Scientist: The target is the protein with UniProt accession C3MJB8, and its sequence is MRIKNKIKKRIIELIELAYITARKGDLELAREYIKLAEMYSRKGRIKIPLKYKRMFCRKCYTPLITGVTERRRIRSKILIRTCLICNWQRRYVLSRNKGSNKEN

The starting antibody Fv, with heavy (HC) and light (LC) chains each numbered sequentially, is VH: EVQLLESGGDLVQPGGSLRLSCAASGFTFSDYAMSWVRQAPGKGLEWVSWISGSGYSTDYADSVKGRFTISRDNSQNTLYLQMNSLRVEDTAVYICAREDYDFWSGYYYFDHWGQGTLVTVSS VL: DIQMTQSPSSLSASVGDRVTITCRASQSISSYLAWFQQKPGKAPKSLIYYASSRQSKVPTQFSGSGSGTDFTLTISSLQPEDFATYYCQQSYSTPLTFGGGTKVEIK

The predicted pose of the binder on its target:
Amino acid sequence: MRIKNKIKKRIIELIELAYITARKGDLELAREYIKLAEMYSRKGRIKIPLKYKRMFCRKCYTPLITGVTERRRIRSKILIRTCLICNWQRRYVLSRNKGSNKEN
Amino acid sequence: EVQLLESGGDLVQPGGSLRLSCAASGFTFSDYAMSWVRQAPGKGLEWVSWISGSGYSTDYADSVKGRFTISRDNSQNTLYLQMNSLRVEDTAVYICAREDYDFWSGYYYFDHWGQGTLVTVSS
Amino acid sequence: DIQMTQSPSSLSASVGDRVTITCRASQSISSYLAWFQQKPGKAPKSLIYYASSRQSKVPTQFSGSGSGTDFTLTISSLQPEDFATYYCQQSYSTPLTFGGGTKVEIK
């Protein structure tokens, strides 16, 4: 339990660092931080919290910065996020609870 | 109701130190990034420092880097700013601000502000 | 650093007037632009983020527009409670920077 909490903290640290690194323009290094976070998650069997899973492209591991590395469109109460690096898309359905966003 | 209450502002001499606190209530503190923003008397707003909700990541304005340290205690719902080597130009009202994330737009923004605490640096 | 140039620095207007405040960034900031209202002796209040998205519970007379380098805050029908100083702020890159402010005085 304690070891899992330390690994989870490290996963979060790496994803936060990746986002900051990408905002400063170093996408290559940022992707390496995400790949390392994903490796810790897989080997430790620790689920990445949803907040952090939504911060990067699941296909190419680029941190998703709206207007820079990703595009967003809302159509018929569906949010469509497109990675501008690899064109991977993800769709999110608006829920009745506006503070809670479901993935499709 | 979201509330942010700063404290610890005082009159100090150049080269002195102060620690500011911002007590947070009415929300899950650890879910939100926080910033310190300052406003010199009669002047506009200047961003000072930022800390992630987890507390693991920080950033600073160049004018304060190396002298100021932002920190948080998520168990006490409190944000801190440790200010060392204070200069006359650090004189300002220091305001804590909560940063929220709008998932639909993908942008972060300041959605709540405290009233501020006055720091005066003079001899 | 990204400089934010805000104009005018002050203006006087009557209740019911349309008021326009502009903000120019020294380089493209996409739509990473926010607007704040500050009354004397009070904390700033968030009005607009992402150039045009109105903050929760902000009155509908406030609207924002623009992208790239040129941005506008419009108050469509000035109310007595809208007397304040207004600031723009870029969140495109650190250090985060604010415009110099626009003081709106009610005649």

Colleague: Every structure and binding outcome here is a prediction from a modeled interface, not a measurement.

Scientist: What happens with HC Ser54 to Lys and LC Tyr50 to Ala?

Colleague: Predicted binding is about the same, so the starting design remains the template. HC Ser54 hydrogen-bonds to target Glu16, whereas lysine gives that up and only grazes target Tyr52. A new salt bridge between HC Asp100 and target Lys102 may compensate. LC position 50 has no lasting contact with either side chain.

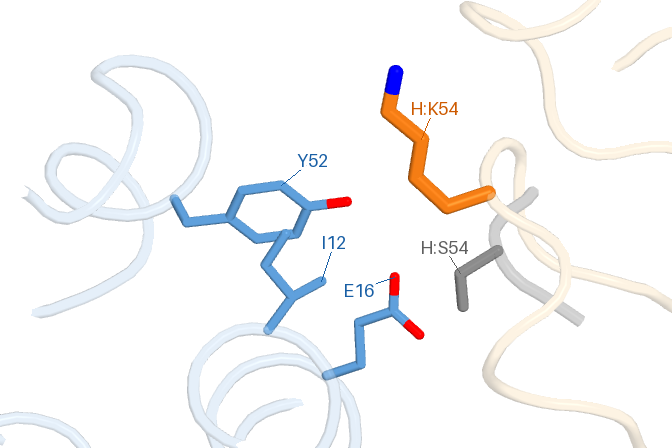
HC Ser54 to Lys, with the old side chain gray, the new one orange, and target Ile12, Glu16 and Tyr52 blue. Here and below, any dashes link polar atoms that lie close in one sampled model; the discussion ignores those that don't recur across predictions.

Scientist: And LC Tyr50 to Ala with LC Ser91 to Gly?

Colleague: That design is predicted to bind more tightly and becomes the template. LC position 91 hydrogen-bonds to target Arg23 through its backbone, so glycine keeps the bond. LC position 50 still doesn't engage the target. The contacts don't explain the gain, and neither mutation can take sole credit.

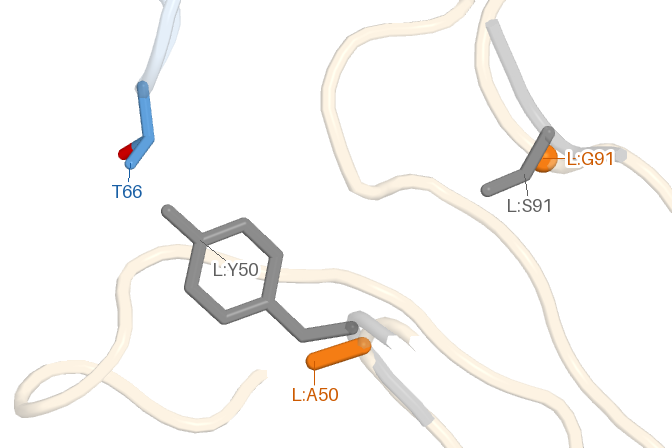
LC Ser91 to Gly and LC Tyr50 to Ala, with target Thr66.

Scientist: How about HC Asp31 to Glu and HC Tyr56 to Glu?

Colleague: They are expected to reduce affinity. The ring of HC Tyr56 lies against target Lys9, Ile12 and Glu13. Glutamate keeps only the Glu13 contact and puts like charges together, a plausible penalty. But HC position 31 also trades contact with target Lys102 for a backbone hydrogen bond to Lys51, the pose shifts, and HC Ser57 loses its bond to target Glu16, so the cause is uncertain.

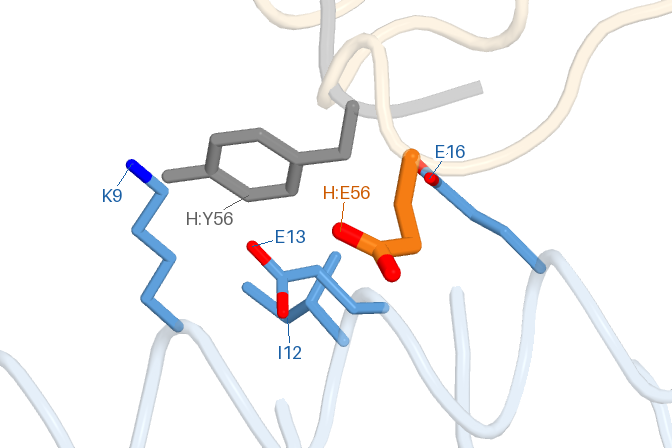
HC Tyr56 to Glu, with target Lys9, Ile12, Glu13 and Glu16.

Scientist: What do HC Ala33 to Gln and LC Gly91 back to Ser do?

Colleague: The design is level with the template by the score and isn't kept. HC position 33 makes no stable contact either way, and the LC backbone bond to target Arg23 persists. Elsewhere, HC Tyr101 and Asp102 gain hydrogen bonds to target Asn101 and HC Trp104 meets target Tyr92, while HC Tyr108 leaves target Tyr19.

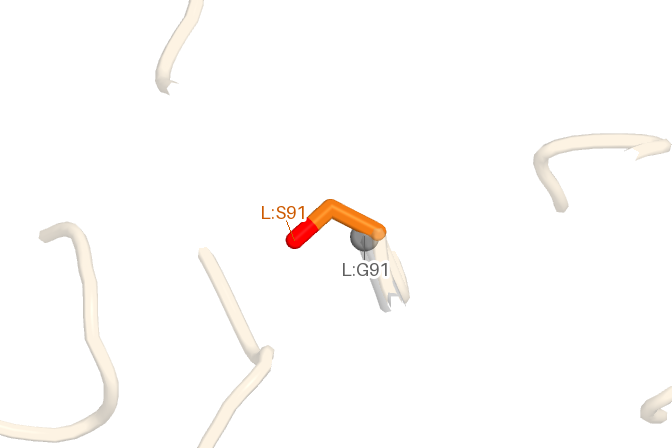
LC Gly91 to Ser, with no target residue near enough to draw.

Scientist: Suppose LC Gly91 to Ser comes with HC Tyr32 to His instead?

Colleague: That is predicted to boost binding slightly, and both mutations enter the template. HC Tyr32 rests against target Lys102, but histidine has no regular partner. The backbone bond to target Arg23 stays, and LC Tyr32 now settles against target Thr66. That added packing might help, though it can't be assigned to either mutation.

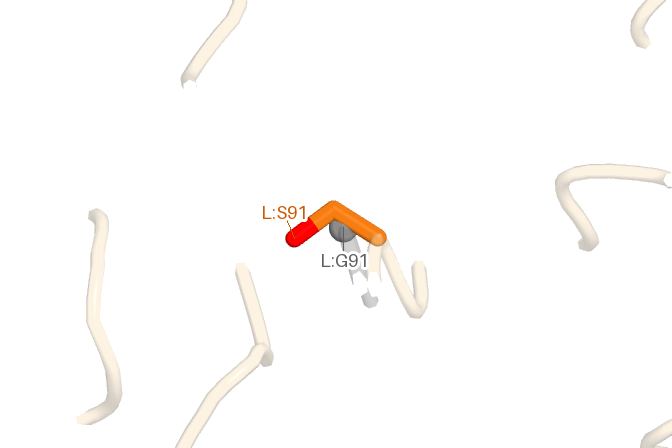
LC Gly91 to Ser, without any target residue in drawing range.

Scientist: What about HC His32 back to Tyr, with HC Asp102 to Glu?

Colleague: This design is predicted to bind more weakly. The restored tyrosine only brushes target Lys102, and neither acid at HC position 102 holds on to the target. LC Tyr32 loses its packing against target Thr66, which suggests an indirect effect.

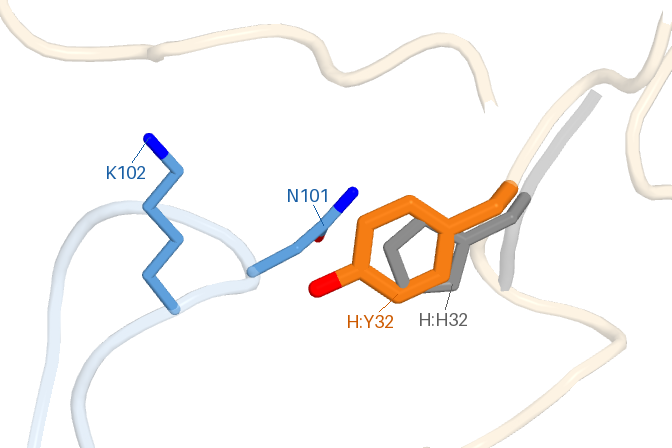
HC His32 to Tyr, with target Asn101 and Lys102.

Scientist: And HC His32 to Tyr with HC Ser52 to Thr?

Colleague: Expected affinity is essentially unchanged, and the template stays. Threonine keeps serine's hydroxyl and its hydrogen bond to target Glu16, and adds packing against that residue. The tyrosine again just skims target Lys102. A slightly larger hydrogen-bond donor seems tolerated at HC position 52.

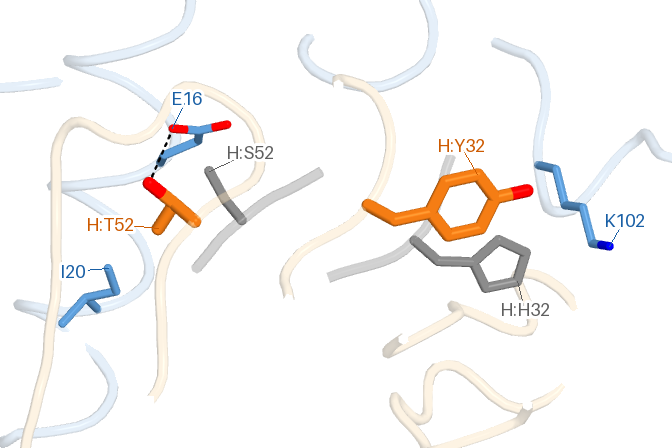
HC Ser52 to Thr and HC His32 to Tyr, with target Glu16, Ile20 and Lys102.

Scientist: What if HC His32 to Tyr is paired with HC Asp100 to Phe?

Colleague: It is comparable by the score, so neither is carried forward. The tyrosine now hydrogen-bonds to and leans on target Asn101, and phenylalanine lies against target Ser100 and Asn101, where aspartate had no stable contact. HC Asp31 and Gly53 also gain backbone bonds to target Glu103. However, HC Trp50 leaves target Ile20, HC Trp104 leaves target Leu79, and HC Asp59 loses its salt bridge to target Lys24. The gains and losses may cancel.

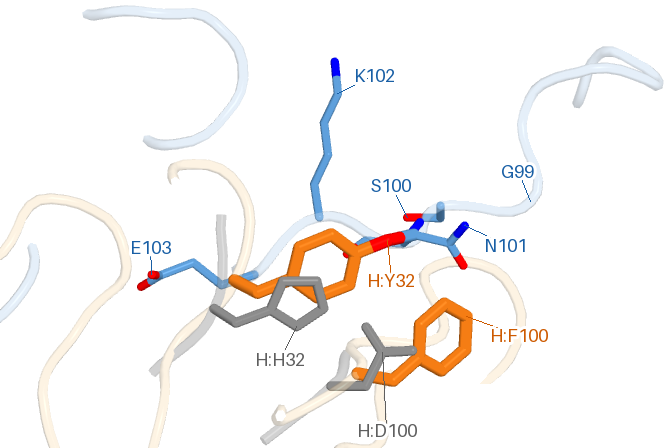
HC His32 to Tyr and HC Asp100 to Phe, with target Gly99 through Glu103.

Scientist: How does HC His32 to Tyr fare with HC Ala33 to Arg?

Colleague: Predicted binding hardly moves, and the template stands. Arginine, like alanine, finds no consistent partner, and the tyrosine only grazes target Lys51. The pose shifts, bringing a salt bridge from HC Asp100 to target Lys98 and contacts from HC Gly53 and Ser54 to target Glu16 and Glu13, respectively. In exchange go the salt bridge to target Lys24, LC Tyr32's packing against target Thr66, and LC Ser91's bond to target Arg23.

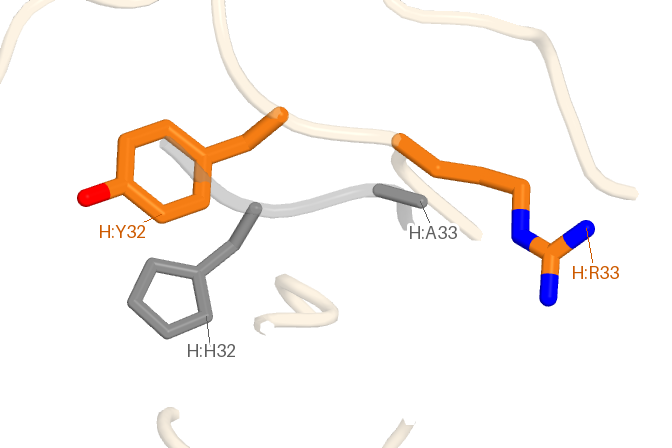
HC His32 to Tyr and HC Ala33 to Arg, with no target residue close enough to show.

Scientist: And HC His32 to Tyr with HC Ser105 to Thr?

Colleague: No real change in affinity is expected, so the template is retained. Serine and threonine both sit at the edge of contact with target Thr66 and Arg72, as the tyrosine does with target Lys102 and Asn104. Since this tyrosine appears in several neutral designs, HC Asp102 to Glu may account for its pair's predicted loss, though it isn't isolated.

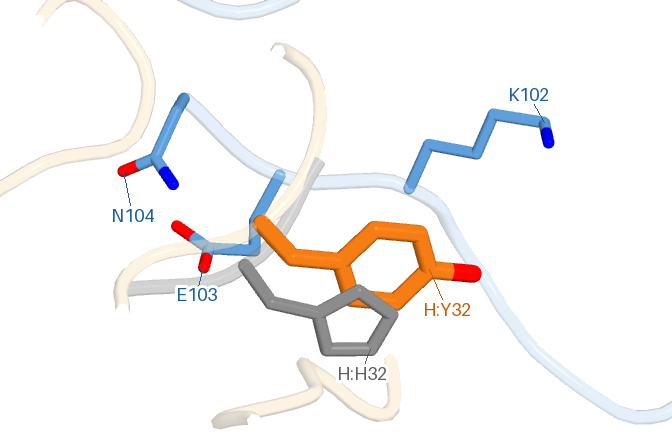
HC His32 to Tyr, with target Lys102, Glu103 and Asn104.

Scientist: What comes of HC Tyr56 to Phe and HC Ser105 to Gln?

Colleague: Together they are expected to enhance affinity, and this becomes the template. Phenylalanine, lacking the hydroxyl, keeps a ring against target Glu13 but no longer contacts Lys9 or Ile12. Glutamine, like serine, only brushes target Thr66 and Arg72. These contacts give no clear reason for the gain, and either mutation could be responsible.

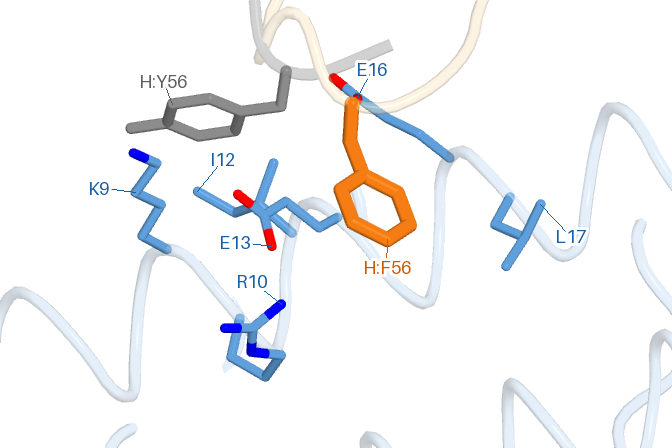
HC Tyr56 to Phe, with target residues including Lys9, Ile12 and Glu13.

Scientist: How about HC Asp31 to Trp and HC Gly106 to Gln?

Colleague: They are predicted to diminish binding greatly. In the template, these positions make backbone hydrogen bonds to target Lys51 and Thr66, respectively. The mutant can't be placed reliably on the target, so its contacts are unknown. Glycine may allow a close approach or a loop shape that glutamine cannot, but the bulky tryptophan could also be responsible.

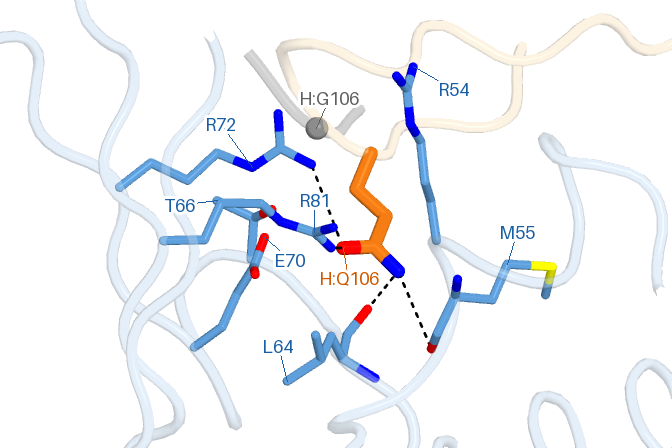
HC Gly106 to Gln, with target residues including Arg54, Thr66 and Arg72.

Scientist: What about three HC mutations: His32 to Tyr, Phe56 to Trp and Gln105 back to Ser?

Colleague: That design is inferior by the score. Tryptophan lies against target Glu13 as phenylalanine does, HC position 32 has no lasting contact, and HC position 105 remains marginal to target Thr66 and Arg72. The larger ring might fit less well, or the reversions might matter; the contacts don't distinguish these possibilities.

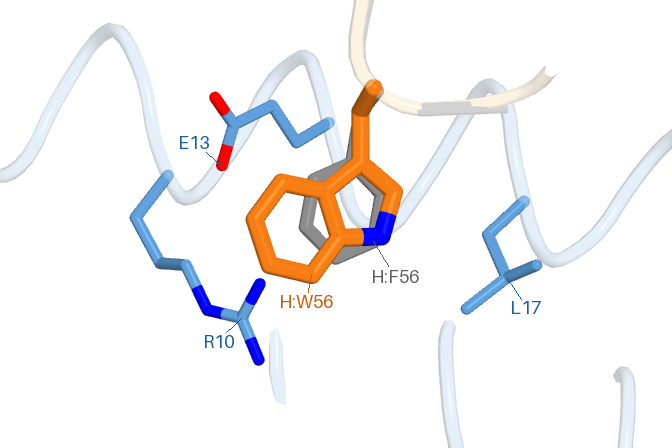
HC Phe56 to Trp, with target Arg10, Glu13 and Leu17.

Scientist: And HC Phe56 to Asn alone?

Colleague: It is predicted to bind more weakly, and here the mutation is isolated. Asparagine still touches target Glu13 and also reaches Lys9, while HC Ser57 bonds to target Glu16 and HC Trp104 to the backbone of target Lys98. But HC Asp31 loses its bond to target Lys51, and HC Trp50 and Ser52 lose their packing against target Ile20 and Glu16. A flat, nonpolar ring may seat this region against the target helix better than a small amide does.

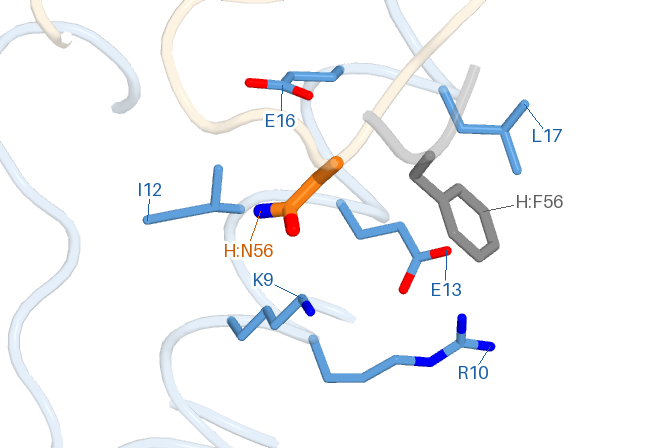
HC Phe56 to Asn, with target residues including Lys9, Glu13 and Glu16.

Scientist: Which design is best overall?

Colleague: The one carrying HC Tyr32 to His, HC Tyr56 to Phe, HC Ser105 to Gln and LC Tyr50 to Ala. It is predicted to bind far more tightly than the start, with a confidently modeled interface. Its sequence is VH: EVQLLESGGDLVQPGGSLRLSCAASGFTFSDHAMSWVRQAPGKGLEWVSWISGSGFSTDYADSVKGRFTISRDNSQNTLYLQMNSLRVEDTAVYICAREDYDFWQGYYYFDHWGQGTLVTVSS VL: DIQMTQSPSSLSASVGDRVTITCRASQSISSYLAWFQQKPGKAPKSLIYAASSRQSKVPTQFSGSGSGTDFTLTISSLQPEDFATYYCQQSYSTPLTFGGGTKVEIK

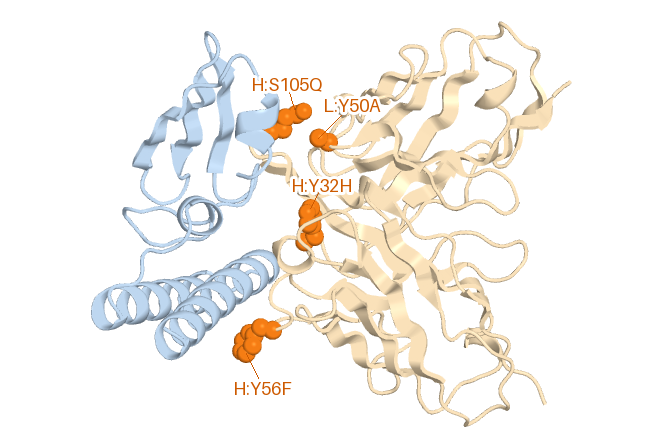
The whole final complex, with the target pale blue, the binder pale orange, and side chains that differ from the start as orange spheres.

Scientist: So what does this target want from a binder?

Colleague: The predictions favor an aromatic HC loop. HC Phe103 lies against target Arg54, Leu79, Arg81 and Tyr92, HC Trp104 against target Leu79 and Leu94, and HC Tyr107 and Tyr108 against target Thr66 and Tyr19. Hydrogen bonds hold target Arg72 through HC Tyr101 and the loop's backbone, target Thr66 through HC Gly106 and LC Tyr32, and target Arg23 through the backbones of LC positions 91 and 92, where serine or glycine serves at 91.

Along the target's first helix, they favor phenylalanine at HC position 56 against Glu13, small hydroxyl side chains at HC positions 52 and 54 for Glu16, HC Trp50 on Ile20, and HC Asp59 opposite Lys24. Many of these binder residues are never varied, so their roles rest on modeled contacts alone.

The predictions disfavor asparagine at HC position 56. Less certainly, because other mutations accompany them, they disfavor glutamate or tryptophan there and glutamate at HC position 102. The largest predicted penalty comes from adding bulk at HC positions 31 and 106 together.